# Fitting a nanobody to a NIPSNAP domain

A surface that mixes greasy and charged side chains poses a chemical problem: a binder must cover the greasy ones without stripping water from charges it cannot pair. Here that surface is a largely helical site on a NIPSNAP domain-containing protein from Chloroflexota, and the binder is a nanobody. All structures and binding effects below are computed estimates, and none has been measured.

Target: MAILQRRIFYGKVGKGAELIEHVRRMDAIMTDHGVVNSMKVLSDFNSGRTDRTDRIVVEFRYDSLSDMESVETQMLTEPGSQKDFDEFVAGLGELIHHSEVEHWRLHS

Starting nanobody: QVQLVESGGGLVQAGGSLRLSCAASGRSFSDYVMGWFRQAPGKERDIVAAIGRILGLTYYADSVKGRFTISRDNAKNTVYLQMNSLKPEDTAVYYCNAFSTEFFSVGGGWSWGQGTQVTVSS

Modelled complex:
Amino acid sequence: MAILQRRIFYGKVGKGAELIEHVRRMDAIMTDHGVVNSMKVLSDFNSGRTDRTDRIVVEFRYDSLSDMESVETQMLTEPGSQKDFDEFVAGLGELIHHSEVEHWRLHS
Amino acid sequence: QVQLVESGGGLVQAGGSLRLSCAASGRSFSDYVMGWFRQAPGKERDIVAAIGRILGLTYYADSVKGRFTISRDNAKNTVYLQMNSLKPEDTAVYYCNAFSTEFFSVGGGWSWGQGTQVTVSS
């Protein structure tokens, strides 16, 4: 069963463009640590609410729960991954006021 | 935030066994990938073993495969490292680690214990 993971970042007012650039580092970090990924970056538009104009969604697709667990474990075990992710989180803290994670089963 | 306390270290003769424990408190233990790292004097901290949070898939460094076993008990919020056939080269400070993939969001990240010394004499 394929899984869609959505990581939803609620950007501080006016930070949407910077947030888009910052979240691209997720792909770079994963790639630097040997993780092939399917990352897509989506920006909110035309949602009818001003508090959502700086909302960015990052999507990952996993072929199975085992694939998702393997990626998580690889990110723990890779040398230097902790430093890279710590730097990413530090930058993220300047750009968002909160975030959410959703997991969806993909039905064929 | 999760807090981690290691125990079970000590002095043992080569060929002997030790069992390390790492007790977790705070956030839900079942949400973490758990790992054991070790650091010998003058060396960087290296991965020893890891265990996943969903299916419990395990990883072992080549130097410990077949000798060490990682396991977890989510009911007791504890991860274990059973170390058999110990060698002098296994001498190090052993650190428990918890990793949450929520670290792509503010509030996630790694947690480390303070470490427990394992010394293997010949």
């Amino acid at each position: 069963m394929a899984i869609l993971q959505r990581r939803i970042f609620y950007g501080k007012v006016g930070k949407g463009a910077e947030l888009i650039e910052h979240v691209r580092r997720m792909d770079a970090i994963m790639t630097d640590h040997g993780v092939v990924n399917s990352m897509k970056v989506l920006s909110d538009f035309n949602s009818g609410r001003t508090d959502r104009t700086d909302r960015i969604v990052v999507e990952f697709r996993y072929d199975s729960l085992s694939d998702m667990e393997s990626v998580e474990t690889q990110m723990l075990t890779e040398p230097g991954s902790q430093k890279d992710f710590d730097e990413f989180v530090a930058g993220l803290g300047e750009l968002i006021h909160h975030s959410e994670v959703e997991h969806w089963r993909l039905h064929s | 935030q999760v807090q981690l306390v290691e125990s079970g270290g000590g002095l043992v003769q080569a060929g002997g066994s030790l069992r390390l424990s790492c007790a977790a408190s705070g956030r839900s233990f079942s949400d973490y990938v758990m790992g054991w790292f070790r650091q010998a004097p003058g060396k960087e901290r290296d991965i020893v073993a890891a265990i996943g949070r969903i299916l419990g898939l395990t990883y072992y460094a080549d130097s410990v495969k077949g000798r060490f076993t990682i396991s977890r008990d989510n009911a007791k919020n504890t991860v274990y490292l059973q170390m058999n056939s110990l060698k002098p080269e296994d001498t190090a400070v052993y650190y428990c680690n918890a990793f949450s993939t929520e670290f792509f969001s503010v509030g996630g990240g790694w947690s480390w214990g303070q470490g427990t010394q394992v010394t293997v004499s010949s």

Numbering runs sequentially along each chain rather than by an antibody scheme. Each variant is built from, and compared with, the best design so far, initially the starting nanobody.

## I54K, S105W, V106Y

Q: The binder's I54 contacts target L65 and E69, its S105 grazes V89, L92 and S99, and its V106 rests on I96. Would I54K, S105W and V106Y strengthen predicted binding?

A: No, it weakens instead. K54 keeps the old contacts and W105 reaches target R7, F9, M26, F88 and L92, but Y106 leaves I96 and binder F103 leaves F85. The added bulk may displace the CDR3 loop.

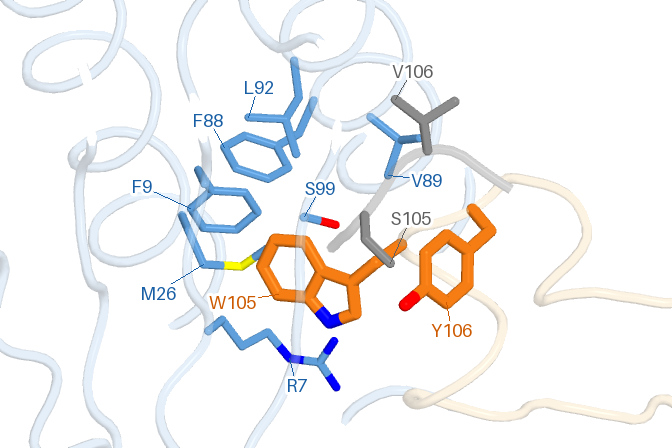
S105W and V106Y near target R7, F9, F88 and S99, with old side chains gray, new ones orange and target residues blue. In every panel, a dashed line is a polar contact in that particular model; only those that persist from model to model count as bonds in the text.

## V33I, I54F, Y59N

Q: Binder V33 lies against target L76, I54 against L65 and E69, and Y59 against T77. Is predicted binding worse or better with V33I, I54F and Y59N?

A: Neither; it is about unchanged. I33 adds target E72, F54 adds M68 and N59 keeps T77. Losses elsewhere, including binder W112's hydrogen bond to Q82, may offset the gains.

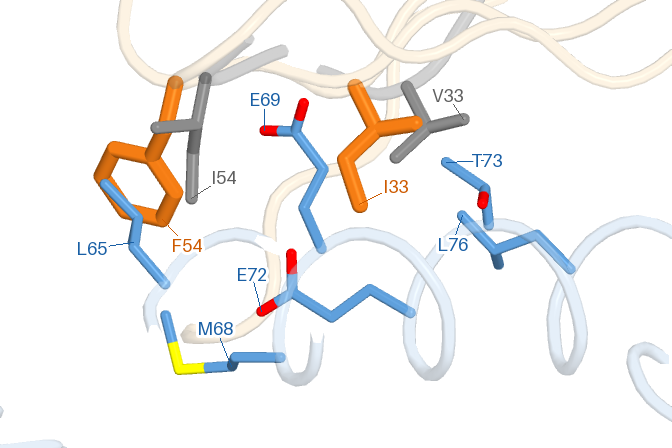
I54F and V33I beside target L65, M68, E72 and L76.

## V33M, F99L, W110N

Q: Binder V33, F99 and W110 surround target L76, and W110 also covers Q82 and F85. Should I prioritize a variant with V33M, F99L and W110N?

A: No, predicted binding falls. M33 adds target T73, L99 only brushes L76, and N110 trades its packing for a hydrogen bond to Q82. Losing the large ring is a plausible cause, though the replacements come together.

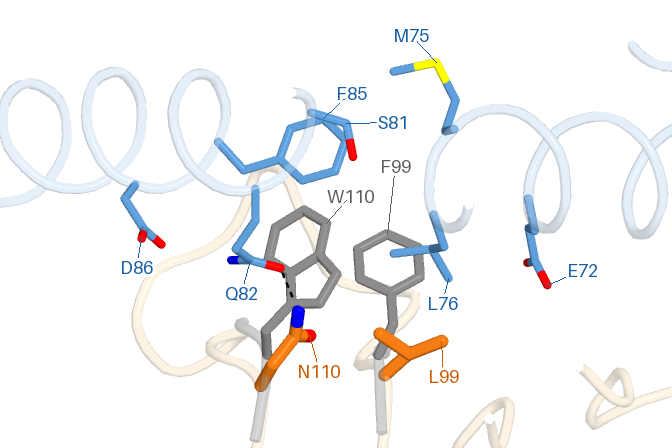
W110N and F99L near target L76, Q82 and F85.

## F99D

Q: Binder F99 presses on target L76. How would predicted binding shift with F99D?

A: It would likely weaken. D99 still meets L76, but a carboxylate beside a leucine probably sheds water without finding a partner.

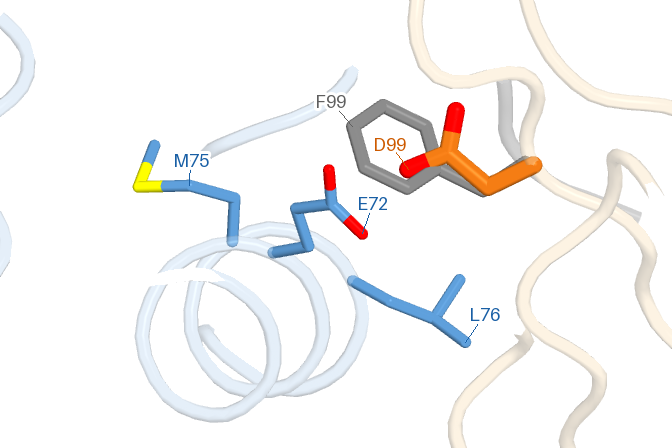
F99D beside target E72, M75 and L76.

## F99L

Q: Would swapping in F99L, at that same contact with target L76, improve our hit?

A: Yes, it is a predicted improvement. L99 touches both M75 and L76, and binder W110 gains M75 too. Leucine stays nonpolar and may fit more snugly here. This becomes the best design so far.

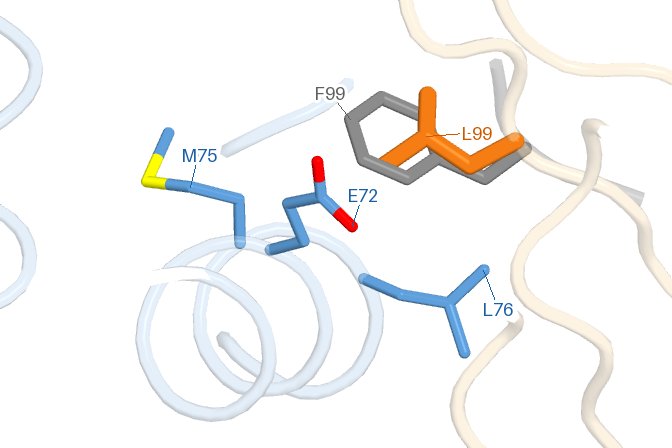
F99L beside target E72, M75 and L76.

## L57K

Q: Binder L57 sits against target S66 and E69, with a backbone hydrogen bond to E69. Would L57K make predicted binding stronger?

A: No, it would weaken. K57 hydrogen-bonds to target S66 and S70 but loses the backbone bond, while binder L55 leaves L65 and L99 leaves M75. In this setting, the new bonds apparently do not repay those losses.

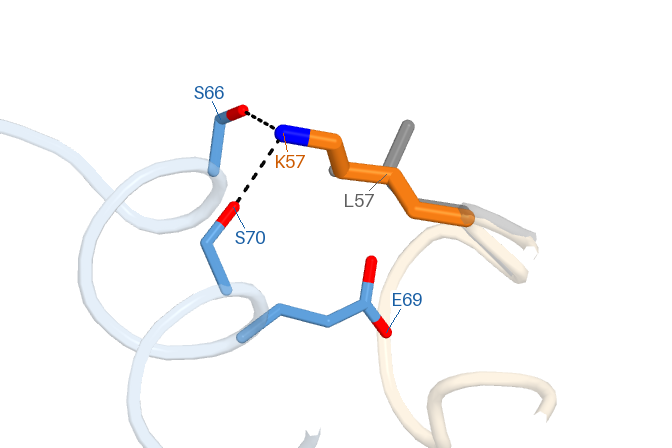
L57K near target S66, E69 and S70.

## I54P, Y59L, T101E

Q: The backbones of binder I54 and T101 hydrogen-bond to target E69 and R7 respectively, and Y59 touches T77. Is predicted binding worse or better with I54P, Y59L and T101E?

A: Worse. L59 keeps T77, but both backbone bonds disappear, which may explain the drop. Proline has no amide hydrogen to offer E69, and E101 hardly reaches R7 despite their opposite charges.

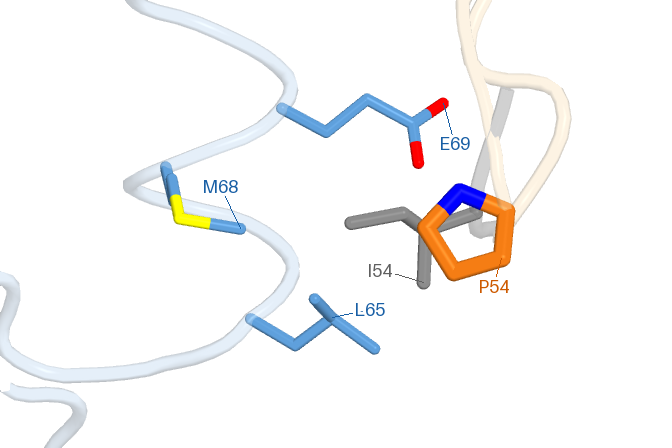
I54P near target L65, M68 and E69.

## R53S, L55R, F104G

Q: Binder R53 forms a salt bridge with target E72, L55 covers L65, S66 and E69, and F104 nestles among R7, M26, I29, M30, F85 and F88. Should I prioritize R53S, L55R and F104G?

A: No, predicted binding falls sharply, and no reliable binding geometry emerges. Removing a charge pair and nonpolar packing at once probably costs too much, but the blame cannot be divided.

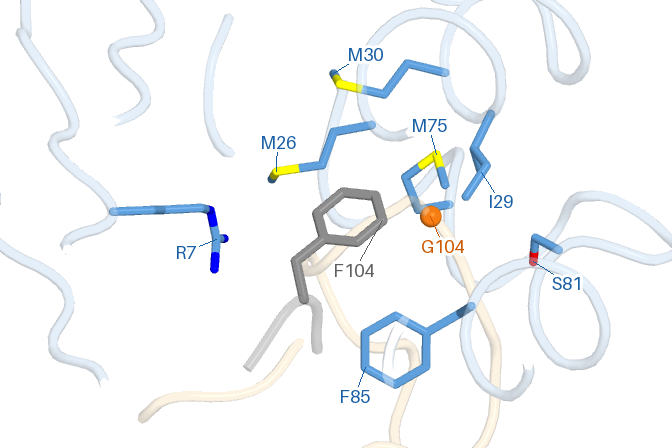
F104G near target R7, M26 and F85, with the variant laid onto the earlier design's pose.

## G52S, L55P, G108F

Q: Binder G52 skims target E69 and T73, L55 contacts L65, S66 and E69, and G108 skims F85. How would predicted binding shift with G52S, L55P and G108F?

A: It would likely weaken greatly. The modelled placement is too uncertain to read contacts from. Proline cannot donate L55's backbone bond to E69, and replacing glycines may also strain the loops.

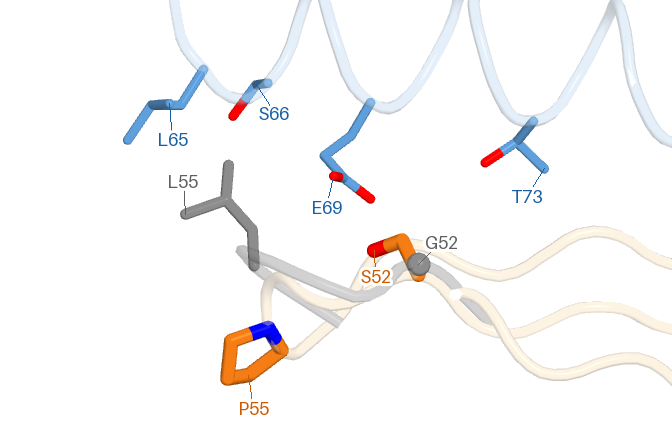
L55P and G52S near target L65, S66, E69 and T73.

## W110R

Q: Binder W110 spreads across target M75, L76, S81, Q82 and F85. Would swapping in W110R improve our hit?

A: No, it is a predicted setback. R110 hydrogen-bonds to target S81, Q82 and the backbone of M75, L76 and E78, but gives up packing on M75 and F85. Polar bonds seem a poor substitute for a ring on this greasy patch.

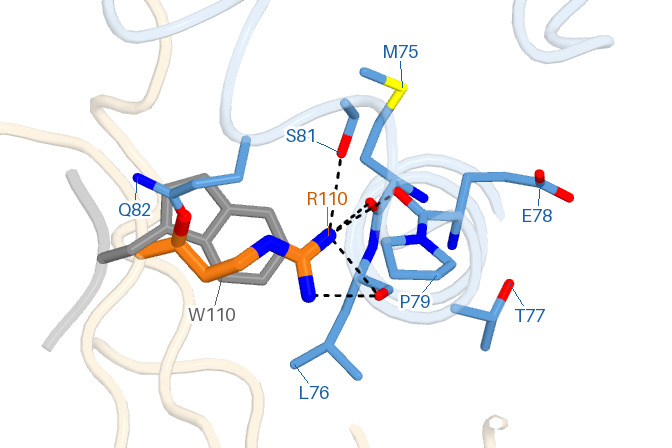
W110R beside target M75, L76, E78, S81 and Q82.

## L57K, G109P, W110F

Q: Binder L57 meets target S66 and E69, G109 grazes F85, and W110 covers the patch around L76 and F85. Would L57K, G109P and W110F strengthen predicted binding?

A: Yes, it gets stronger. K57 bonds to target S66 and S70, this time keeping the backbone bond to E69. P109 reaches V89 and may stiffen the loop, while F110 keeps a ring on L76, Q82 and F85. L57K alone was unfavorable, so the gain probably depends on its companions. All three carry forward in the best design so far.

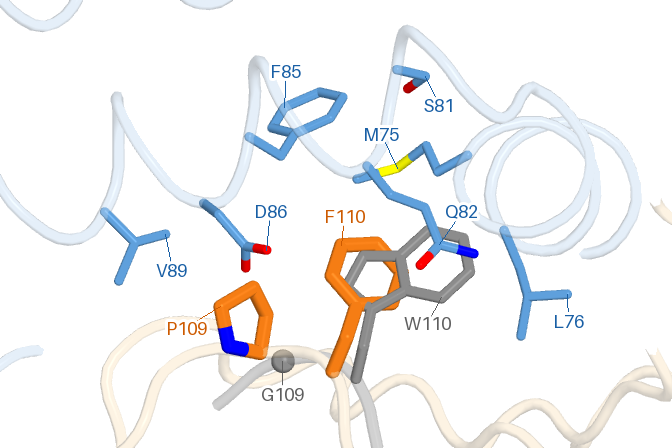
W110F and G109P near target L76, Q82, F85 and V89.

## L99Y, T101P, E102D

Q: Binder L99 touches target L76, T101 touches E72 and bonds to R7 through its backbone, and E102 brushes R7, S99 and V101. Is predicted binding worse or better with L99Y, T101P and E102D?

A: Neither, to any clear degree. Y99 spreads over target E72, M75, L76 and F85, P101 preserves the old contacts, and D102 rests on V101. Binder F104 leaves I96, so gains and losses may cancel.

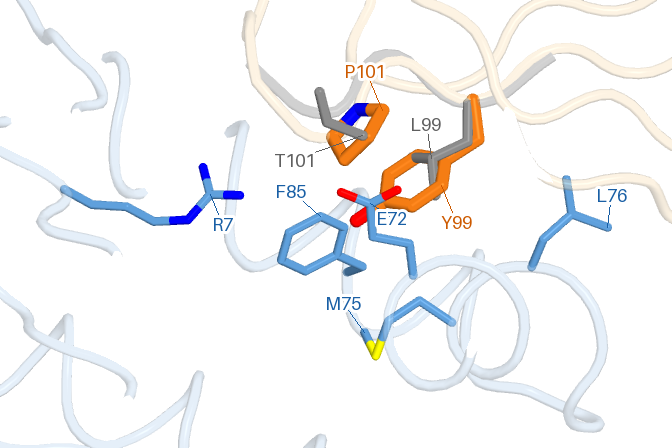
L99Y and T101P near target R7, E72, L76 and F85.

## G108L

Q: Binder G108 has no consistent contact with the target. Should I prioritize G108L?

A: There is no particular reason to; predicted binding is about unchanged. L108 meets target D86, a charged partner that likely offers leucine little, and binder F104 loses I96.

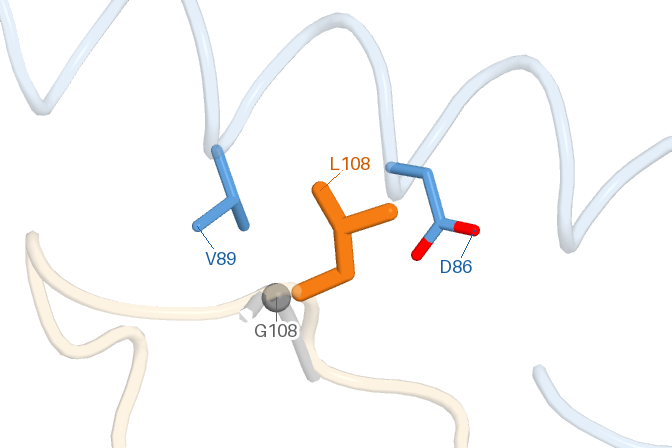
G108L near target D86 and V89.

## E102D, G108L, F110L

Q: Binder E102 brushes target R7, S99 and V101, G108 has no steady partner, and F110 covers L76, Q82 and F85. How would predicted binding shift with E102D, G108L and F110L?

A: It would likely weaken severely, leaving no dependable pose. E102D and G108L each appear in roughly neutral variants, so suspicion falls on losing the ring at 110, though the combination could be responsible.

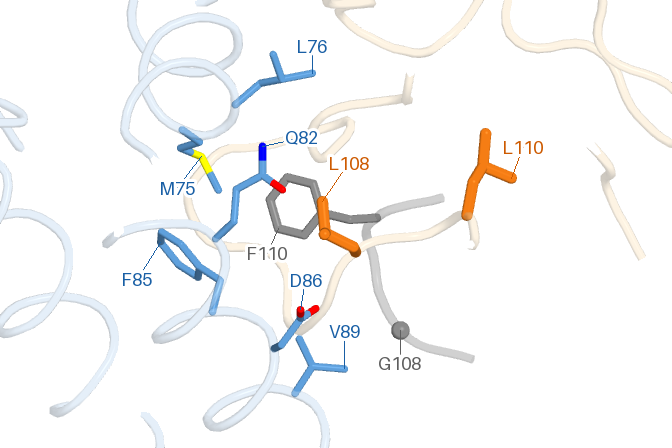
F110L and G108L near target L76, F85 and D86, with the variant laid onto the earlier design's pose.

## L99Y, E102D, V106L

Q: Binder L99 touches target L76, E102 grazes R7, S99 and V101, and V106 now lacks a steady partner. Would swapping in L99Y, E102D and V106L improve our hit?

A: No, the predicted change is lateral. Y99 again spans target E72, M75, L76 and F85, while D102 and L106 make no lasting contact. A broader footprint at 99 brings no evident gain in this combination.

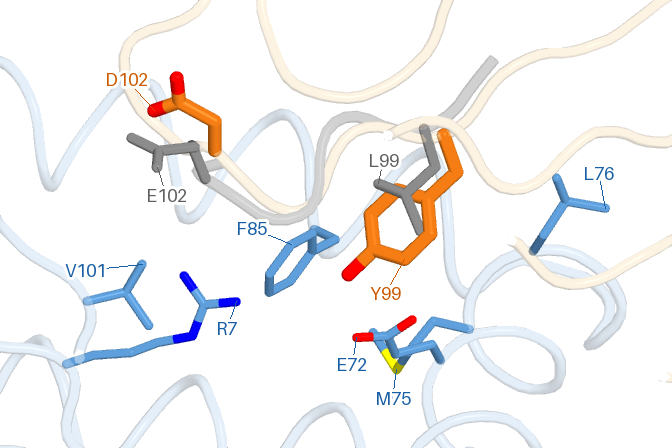
L99Y and E102D near target R7, L76, F85 and V101.

## T101P

Q: Binder T101 lies against target E72, with a backbone bond to R7. Would T101P alone strengthen predicted binding?

A: No, it would weaken sharply. P101 keeps the R7 bond, but it and binder V33 lose E72, while binder F104 moves from I96 to R7, M26 and F88. These shifts do not fully explain so large a drop. Proline is tolerated alongside L99Y and E102D, perhaps because Y99 helps cover E72.

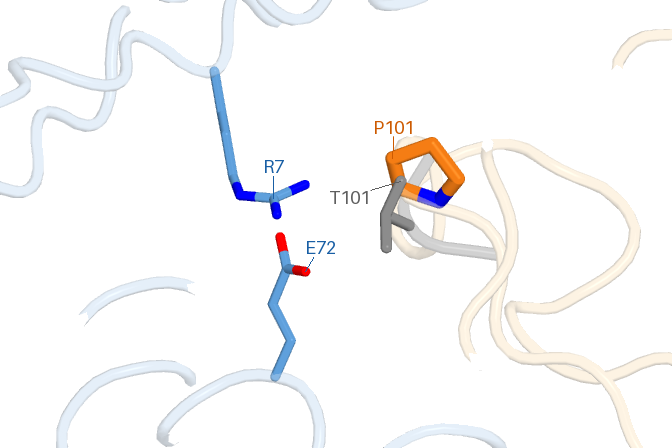
T101P beside target R7 and E72.

## The resulting design

The best design overall carries L57K, F99L, G109P and W110F. Its predicted binding is far better than the starting nanobody's, with moderate confidence in the modelled interface.

Final nanobody: QVQLVESGGGLVQAGGSLRLSCAASGRSFSDYVMGWFRQAPGKERDIVAAIGRILGKTYYADSVKGRFTISRDNAKNTVYLQMNSLKPEDTAVYYCNALSTEFFSVGGPFSWGQGTQVTVSS

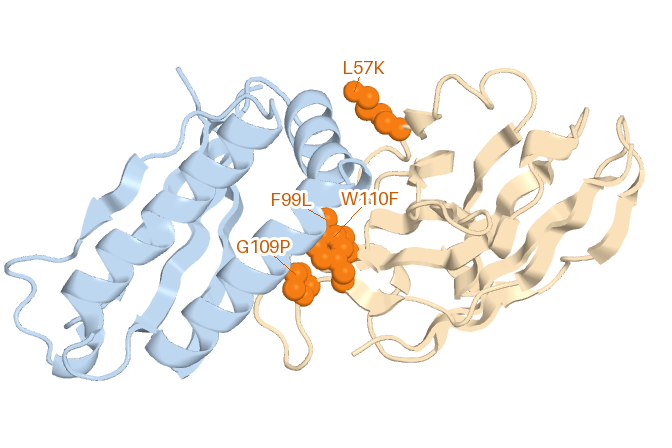
The whole final complex, with the target pale blue, the binder pale orange and the changed side chains as orange spheres.

## What this target wants

The predictions favor nonpolar cover for target L76 and F85. Binder V33, F37, L99 and F110 gather around L76, with leucine preferred at 99 and an aromatic ring at 110. P109 extends the cover to target V89, and F104 rests on I96.

They also favor keeping CDR2 wrapped around target E69, with backbone hydrogen bonds from binder positions 53 to 57, nonpolar side chains at 54 and 55 against L65, and R53 paired with E72. Binder T101 links target R7 and E72. Lysine at 57 is favored only in company with P109 and F110.

The predictions argue against aspartate at 99, arginine at 110 and proline alone at 101. Variants with proline at 54 or 55, or without a ring at 104 or 110, also fare poorly, although most carry other replacements. Extra contacts alone do not ensure better predicted binding, and a replacement's effect can change with the others around it.